The starting design was an antibody Fv modelled against a mostly helical site on an IS3 family transposase from Gammaproteobacteria. All structures and binding outcomes described here came from computation, not experiment.

Target sequence: HHPDKRCARAQRDDWLKTEIQRVYDENHQVYGVRKVWRQLLREGIRVARCTVARLMAVMGLAGVLRGKKVRTT

Starting design: VH: EVQLVESGGGLVQPGGSLRLSCAASGYTLISYPIHWVRQAPGKGLEWIGGINLKPGTIIFSPKFKGRFTISADTSKNTAYLQMNSLRAEDTAVYYCARDLRHHALDYWGQGTLVTVSS VL: DIQMTQSPSSLSASVGDRVTITCRASSSVSDYYLHWYQQKPGKAPKLLIYSASTLQSGVPSRFSGSRSGTDFTLTISSLQPEDFATYYCQQGEPNSTFGQGTKVEIK

Co-folded model of the target and the binder:
Amino acid sequence: HHPDKRCARAQRDDWLKTEIQRVYDENHQVYGVRKVWRQLLREGIRVARCTVARLMAVMGLAGVLRGKKVRTT
Amino acid sequence: EVQLVESGGGLVQPGGSLRLSCAASGYTLISYPIHWVRQAPGKGLEWIGGINLKPGTIIFSPKFKGRFTISADTSKNTAYLQMNSLRAEDTAVYYCARDLRHHALDYWGQGTLVTVSS
Amino acid sequence: DIQMTQSPSSLSASVGDRVTITCRASSSVSDYYLHWYQQKPGKAPKLLIYSASTLQSGVPSRFSGSRSGTDFTLTISSLQPEDFATYYCQQGEPNSTFGQGTKVEIK
Repeated sequence: HHPDKRCARAQRDDWLKTEIQRVYDENHQVYGVRKVWRQLLREGIRVARCTVARLMAVMGLAGVLRGKKVRTT
Repeated sequence: EVQLVESGGGLVQPGGSLRLSCAASGYTLISYPIHWVRQAPGKGLEWIGGINLKPGTIIFSPKFKGRFTISADTSKNTAYLQMNSLRAEDTAVYYCARDLRHHALDYWGQGTLVTVSS
Repeated sequence: DIQMTQSPSSLSASVGDRVTITCRASSSVSDYYLHWYQQKPGKAPKLLIYSASTLQSGVPSRFSGSRSGTDFTLTISSLQPEDFATYYCQQGEPNSTFGQGTKVEIK
């Protein structure tokens, strides 16, 4: 494919994954989509909540719900 | 003590290839992204790209995409910059640097010189 | 990509002078992603200030960073002999770009 908007979006997604992973790890790997998204907004990163949800799903990251145990590999 | 040591620089002919290494010590490479930055003689700093091993992503300046690749070997705690189809304008000192957060580069190697000359 | 334009490109100053260096971003950049570096001849750059205004460990308090709109400023309140160097700003959102540098020389 051409070096166009699609290439730029893929690179932005890769950048966002790095930031999502950092936020998740810095918060004890318990933040769900909303908390990760709010922290990214606090840091000045303009991103839709649904984009964060999509990327976290692709990355296999999930928040910890009260009363449930999260299994990781 | 955190240290980064670049190696693999040298003289290469136009069209040639070279692989640079960035050996990290004092921390594990998976914990922080590594970036490559170059500086042509008498010129400013130019960001090439970076690799993050968790979650396994690579980003590049559009200028270098296609000719340069970045990789890492966690067992050797070492990152690599593979440079292909080298040109005279690629002559520079190449640095690797650790990304503390938000692309703030807190530790830098000493740099390795690459000279592309016929 | 966001371009960073530094001004001035060079300046001459005396020990004790107050020095200001400005970086202008071509579009909005979060404070978190704006950093300043010092580089002396033959040496790797050294992180001075990260996230616009936070001093890196070991950096003297005469260095400070601030922002007004898309203009980011590095200030050296009282220039010392060891401060003669080239200074770079860098933004990291999403592709890193450096300013072209500002060389601070002895008047």

Residues are numbered sequentially along each chain. Antibody residues carry VH or VL, and unprefixed residues belong to the target.

CDR-H2 lay along the target helix from Q11 to D25, while CDR-H3 reached R22, E26 and E43. CDR-L1 covered W15, E19 and the turn from E43 to I45, and CDR-L3 met Q11 and W15. Each mutant was compared with the parent sequence, the best design up to that point.

## Mutant 1: VH P55K

VH P55, in CDR-H2, rested against K17, T18, Q21 and M59. Incorporating P55K was predicted to reduce affinity sharply. No reliable complex emerged. Lysine probably loosened the turn and brought a positive charge near K17.

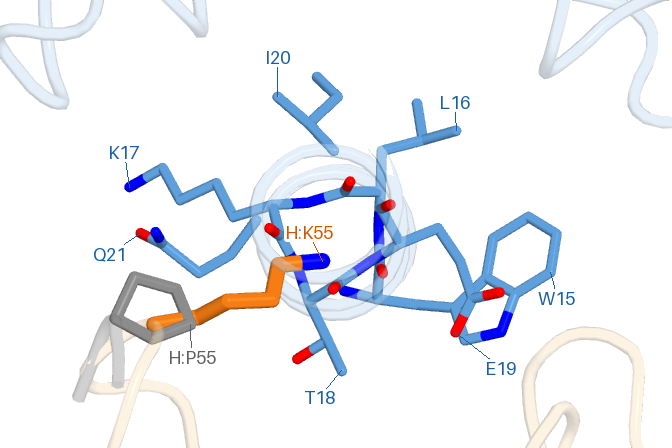
VH P55K, laid onto the parent pose beside target W15 to Q21, with the old side chain gray, the new one orange and the target blue. Throughout, dashed lines are the polar contacts of just the one model drawn; the description keeps to bonds found in a majority of the models.

## Mutant 2: VH T57S and VL N95Y

VH T57 (CDR-H2) contacted D14 and K17 and hydrogen-bonded to T18, while VL N95 (CDR-L3) hydrogen-bonded to Q11. Relative to the parent sequence, the pair raised predicted affinity, and both were carried forward. Serine kept the T18 bond and added one to the D14 backbone, and tyrosine lay against Q11. Losing a methyl group may have eased the approach to the helix, but this mutant could not separate the two effects.

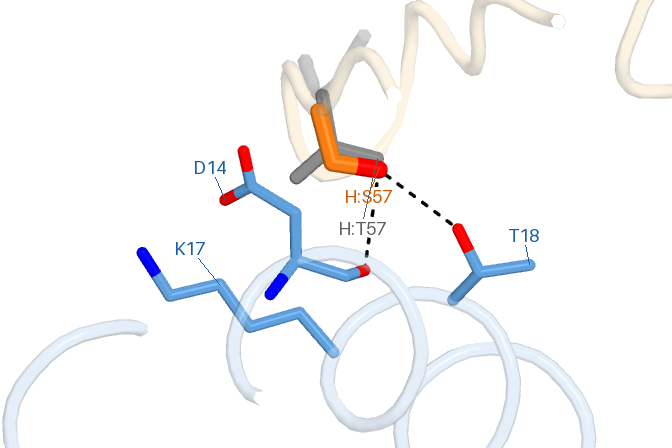
VH T57S with target D14, K17 and T18.

## Mutant 3: VH K54F and VL Y32E

VH K54 (CDR-H2) touched Q21 and formed a salt bridge with D25, and VL Y32 (CDR-L1) leaned on E43. According to the model, these mutations left the Fv binding much less tightly. Its placement became uncertain. Either removing the salt bridge or setting an acid beside E43 could have been responsible.

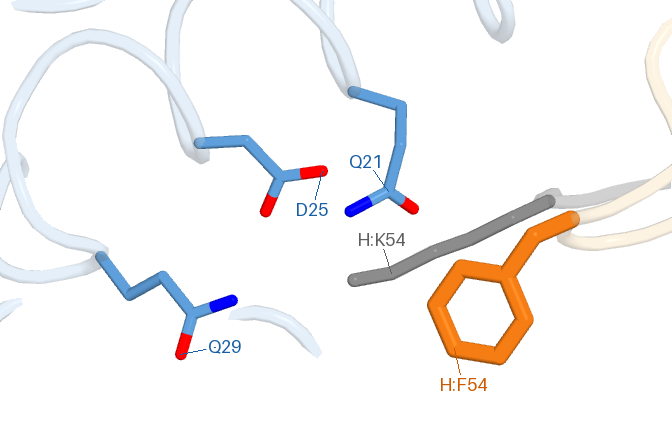
VH K54F, laid onto the parent pose, with target Q21, D25 and Q29.

## Mutant 4: VH I59T

In the parent sequence, VH I59 of CDR-H2 sat against D14 and W15. The I59T substitution greatly reduced computed affinity. Threonine reached only D14, suggesting that the tryptophan needed a larger nonpolar neighbour.

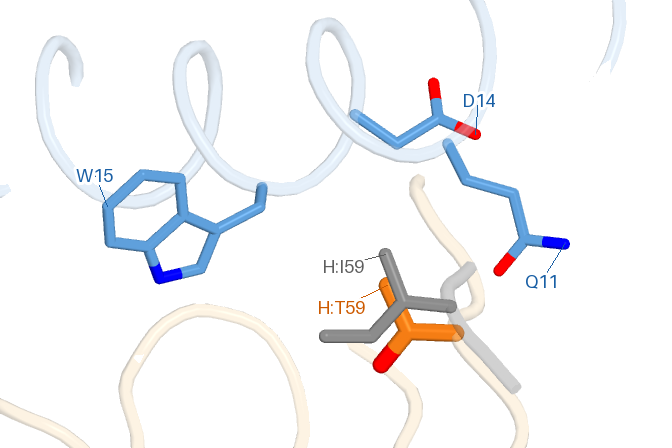
VH I59T with target Q11, D14 and W15.

## Mutant 5: VH N52Y and VH R101F

VH N52 (CDR-H2) hydrogen-bonded to T18, and VH R101 (CDR-H3) paired with E26 while lying near the like-charged R22. Together, the mutations appeared highly unfavorable to predicted binding. The model found no dependable arrangement. Crowding at T18 and loss of the salt bridge were both plausible causes.

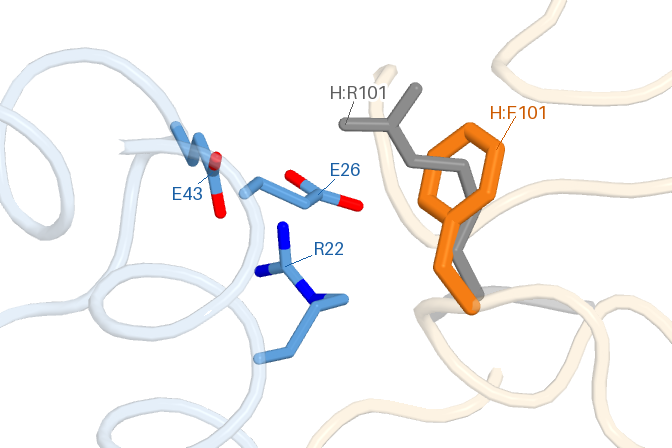
VH R101F, laid onto the parent pose, with target R22, E26 and E43.

## Mutant 6: VL S30G

VL S30, in CDR-L1, hydrogen-bonded to the E43 backbone and touched G44. Incorporating S30G was expected to reduce affinity substantially. Glycine only grazed E43, so the serine hydroxyl had probably anchored the loop to this turn.

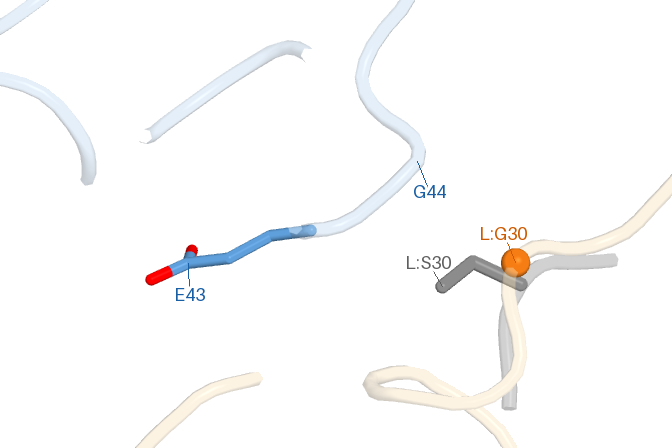
VL S30G with target E43 and G44.

## Mutant 7: VL E93G

VL E93, in CDR-L3, lay against W15. Against the parent sequence, E93G raised modelled affinity and was kept. Glycine made little contact with W15, so new packing did not explain the gain. Removing an acid near E19, or freeing the backbone, may have helped.

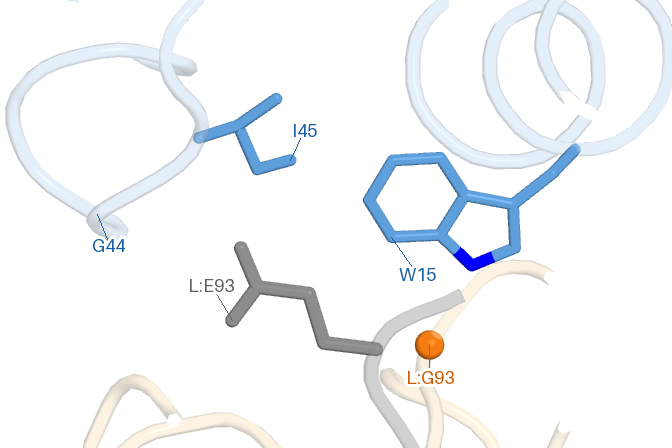
VL E93G with target W15, G44 and I45.

## Mutant 8: VL Y95N

This reversion replaced the CDR-L3 tyrosine resting on Q11. The mutant was predicted to bind about as tightly as before, and tyrosine stayed. Asparagine made no persistent contact, which suggested that the earlier paired gain owed more to VH T57S.

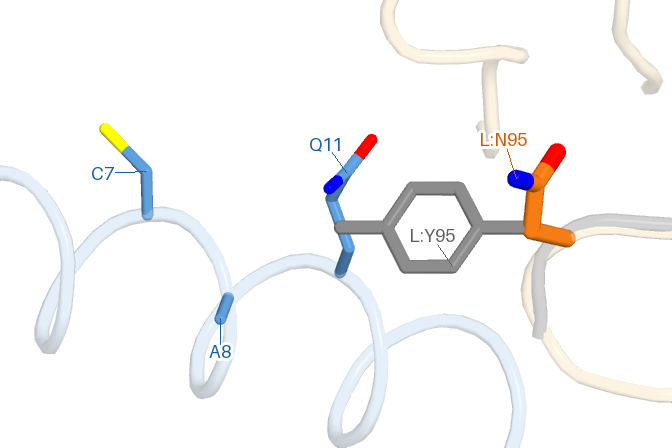
VL Y95N with target C7, A8 and Q11.

## Mutant 9: VL Y32L

The ring of VL Y32 lay against E43. The Y32L substitution greatly reduced predicted affinity. Leucine still touched E43, so the contacts alone gave no explanation. A flat aromatic face may have fitted better than a branched chain.

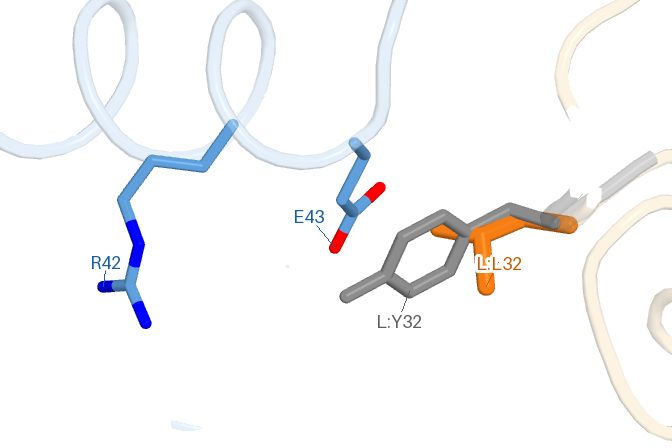
VL Y32L with target R42 and E43.

## Mutant 10: VH I58Y

VH I58, in CDR-H2, only brushed Q11 and D14. In the parent sequence, I58Y appeared largely inconsequential for computed binding and was not adopted. Tyrosine reached H1 and P3, and its backbone bonded to Q11 and D14, but these additions evidently brought little net benefit.

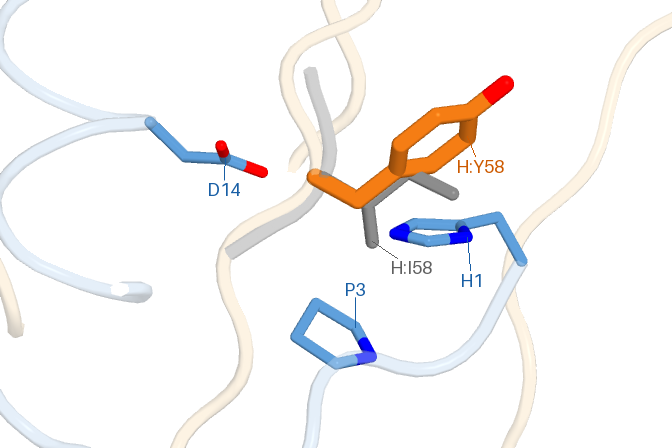
VH I58Y with target H1, P3 and D14.

## Mutant 11: VH N52D

The amide of VH N52 hydrogen-bonded to T18. Incorporating N52D was predicted to boost affinity, and the mutation joined the parent sequence. Aspartate kept the bond and also nestled against T18. Elsewhere, the VH I58 backbone bonded to D14, and VH H103 of CDR-H3 touched W15 and bonded to E19. A carboxylate, being a strong hydrogen-bond acceptor, may have settled the surrounding loops.

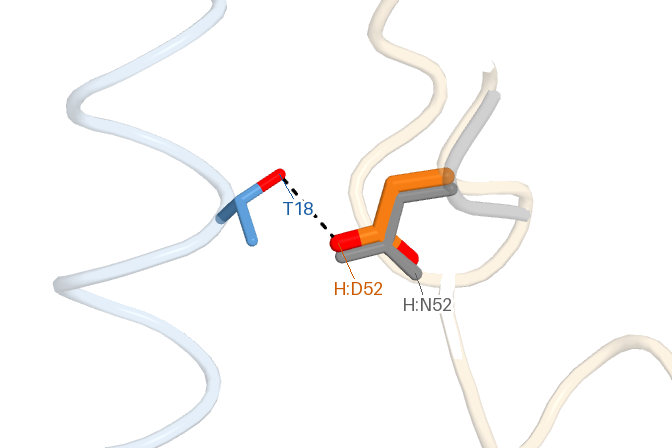
VH N52D with target T18.

## Mutant 12: VL G93P

By now, the backbone of VL G93 hydrogen-bonded to W15. Compared with the parent sequence, G93P lowered computed affinity steeply. Proline touched W15 without that bond, and VH H103 lost its hold on W15 and E19. The rigid ring probably prevented a backbone shape that glycine allowed.

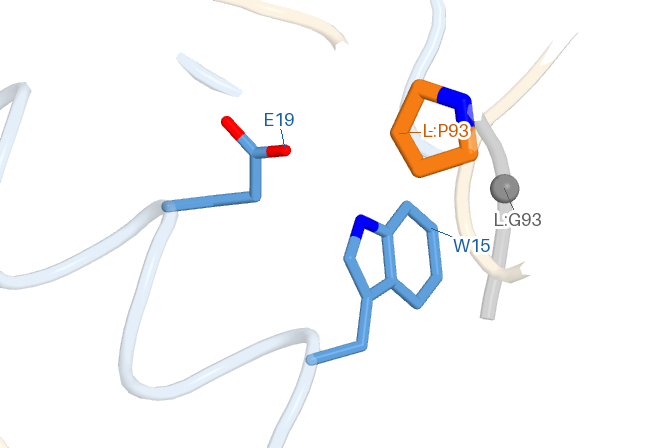
VL G93P with target W15 and E19.

## Mutant 13: VH H102Y and VL Y33L

VH H102 (CDR-H3) hydrogen-bonded to R22 and E43, while VL Y33 (CDR-L1) contacted W15, E19 and I45 and bonded to E19. The pair left the Fv binding far less tightly in the model. The new tyrosine lacked the R22 bond, and leucine made no lasting contact. Also lost were the bonds from VH H103 to E19 and VL G92 to W15, and the contact of VH I59 with Q11. Either mutation could have unsettled this network.

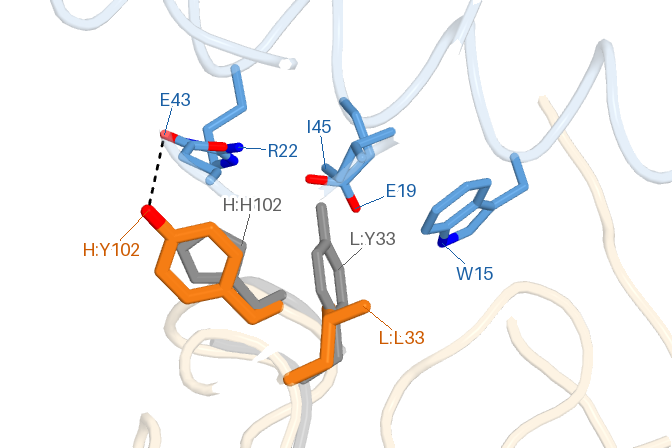
VH H102Y and VL Y33L with target W15, E19, R22, E43 and I45.

## Mutant 14: VH S57Y

VH S57 hydrogen-bonded to T18 and the D14 backbone. The S57Y substitution strongly reduced expected affinity. Tyrosine touched D14 and bonded to K17, but both serine bonds vanished, as did those from VH D52 to T18 and VH I58 to D14. The bulky ring probably displaced CDR-H2.

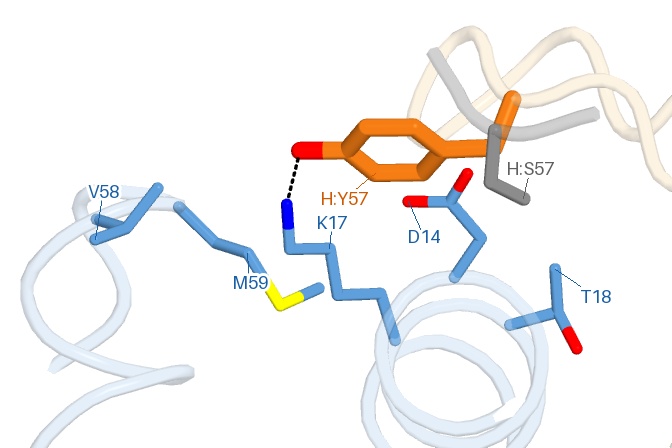
VH S57Y with target D14, K17, T18, V58 and M59.

## Mutant 15: VH S57T and VL Y33S

VH S57 bonded to D14 and T18, and VL Y33 spanned W15, E19 and I45. In combination, the mutations seemed unfavorable to predicted binding. Threonine touched D14 and K17 without hydrogen bonding, and the new serine had no stable partner. VH I58 lost its D14 bond, and VH H103 left W15. Added bulk at one site and lost bulk at the other could each have contributed.

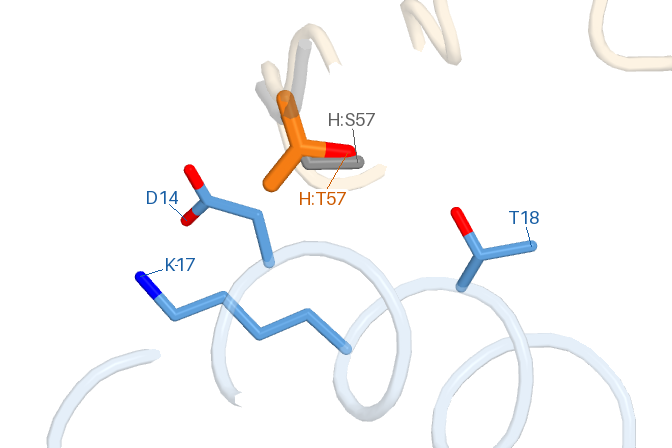
VH S57T with target D14, K17 and T18.

## Mutant 16: VL Y32N and VL G93I

VL Y32 rested on E43, and the VL G93 backbone bonded to W15. Incorporating both mutations was predicted to reduce affinity severely. The Fv adopted a different pose, with asparagine making no consistent contact and isoleucine against D14 and K17. Either the missing ring or crowding near W15 might have caused the shift.

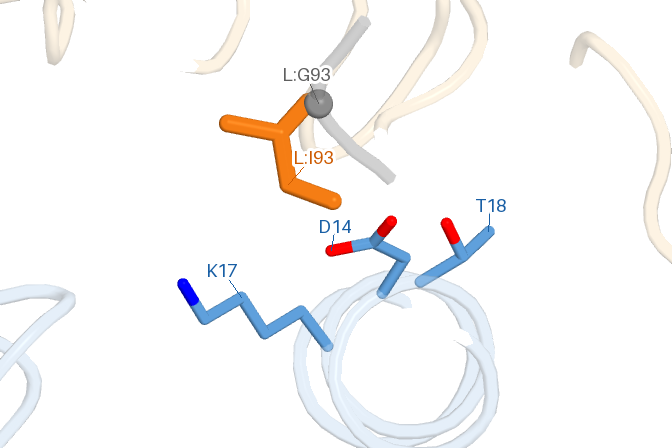
VL G93I with target D14, K17 and T18, the parent binder laid onto the new pose.

## Mutant 17: VL Y95V

VL Y95 lay against Q11. The Y95V mutation kept modelled affinity near the baseline of the parent sequence, which was retained. Valine scarcely reached Q11, again suggesting that this side chain contributed little.

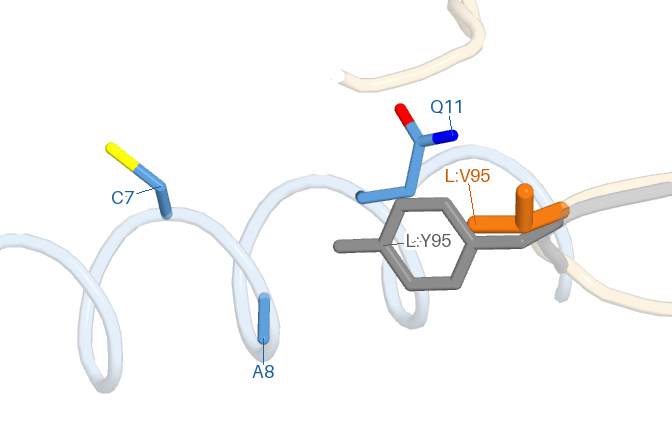
VL Y95V with target C7, A8 and Q11.

## Mutant 18: VL Y32W

VL Y32 presented its ring to E43. The Y32W mutant was expected to bind about as tightly, and tyrosine remained. Tryptophan preserved the E43 contact. Set beside the leucine result, this pointed to a preference for an aromatic side chain.

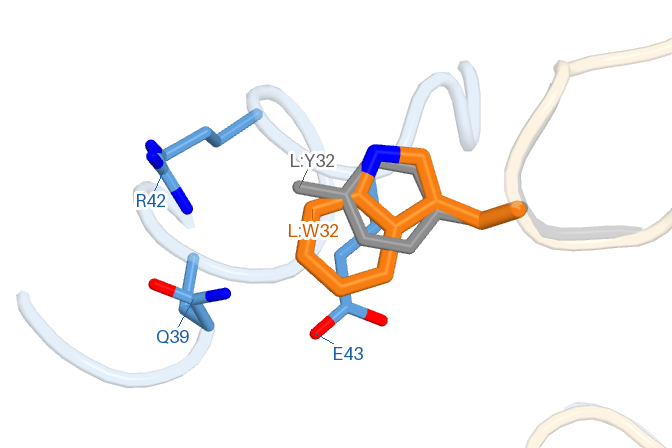
VL Y32W with target Q39, R42 and E43.

## The final design

The best design carried VH N52D, VH T57S, VL E93G and VL N95Y. Its interface was modelled with confidence, and its predicted binding was far better than that of the starting design.

Final design: VH: EVQLVESGGGLVQPGGSLRLSCAASGYTLISYPIHWVRQAPGKGLEWIGGIDLKPGSIIFSPKFKGRFTISADTSKNTAYLQMNSLRAEDTAVYYCARDLRHHALDYWGQGTLVTVSS VL: DIQMTQSPSSLSASVGDRVTITCRASSSVSDYYLHWYQQKPGKAPKLLIYSASTLQSGVPSRFSGSRSGTDFTLTISSLQPEDFATYYCQQGGPYSTFGQGTKVEIK

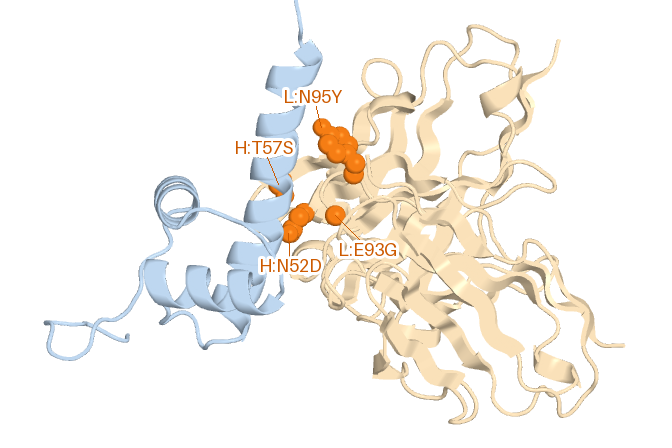
The final complex, with the target pale blue, the binder pale orange and the side chains changed from the start as orange spheres.

Along the target helix, the predictions favored compact hydrogen-bonding residues, aspartate at VH 52 and serine at VH 57, facing T18 and D14. They also favored proline at VH 55 and the nonpolar isoleucine at VH 59. Glycine at VL 93 suited W15, which VH H103 also engaged. At E43, the preferred partners were serine at VL 30 and an aromatic ring at VL 32.

The salt bridges from VH K54 to D25 and VH R101 to E26, and the hydrogen bonds of VH H102 and VL Y33, appeared worth preserving, although these residues were changed only in pairs. VH 58 and VL 95 tolerated the alternatives tried. The predictions argued against bulk at VH 57, proline at VL 93, and trimming the side chains at VH 59, VL 30 or VL 32.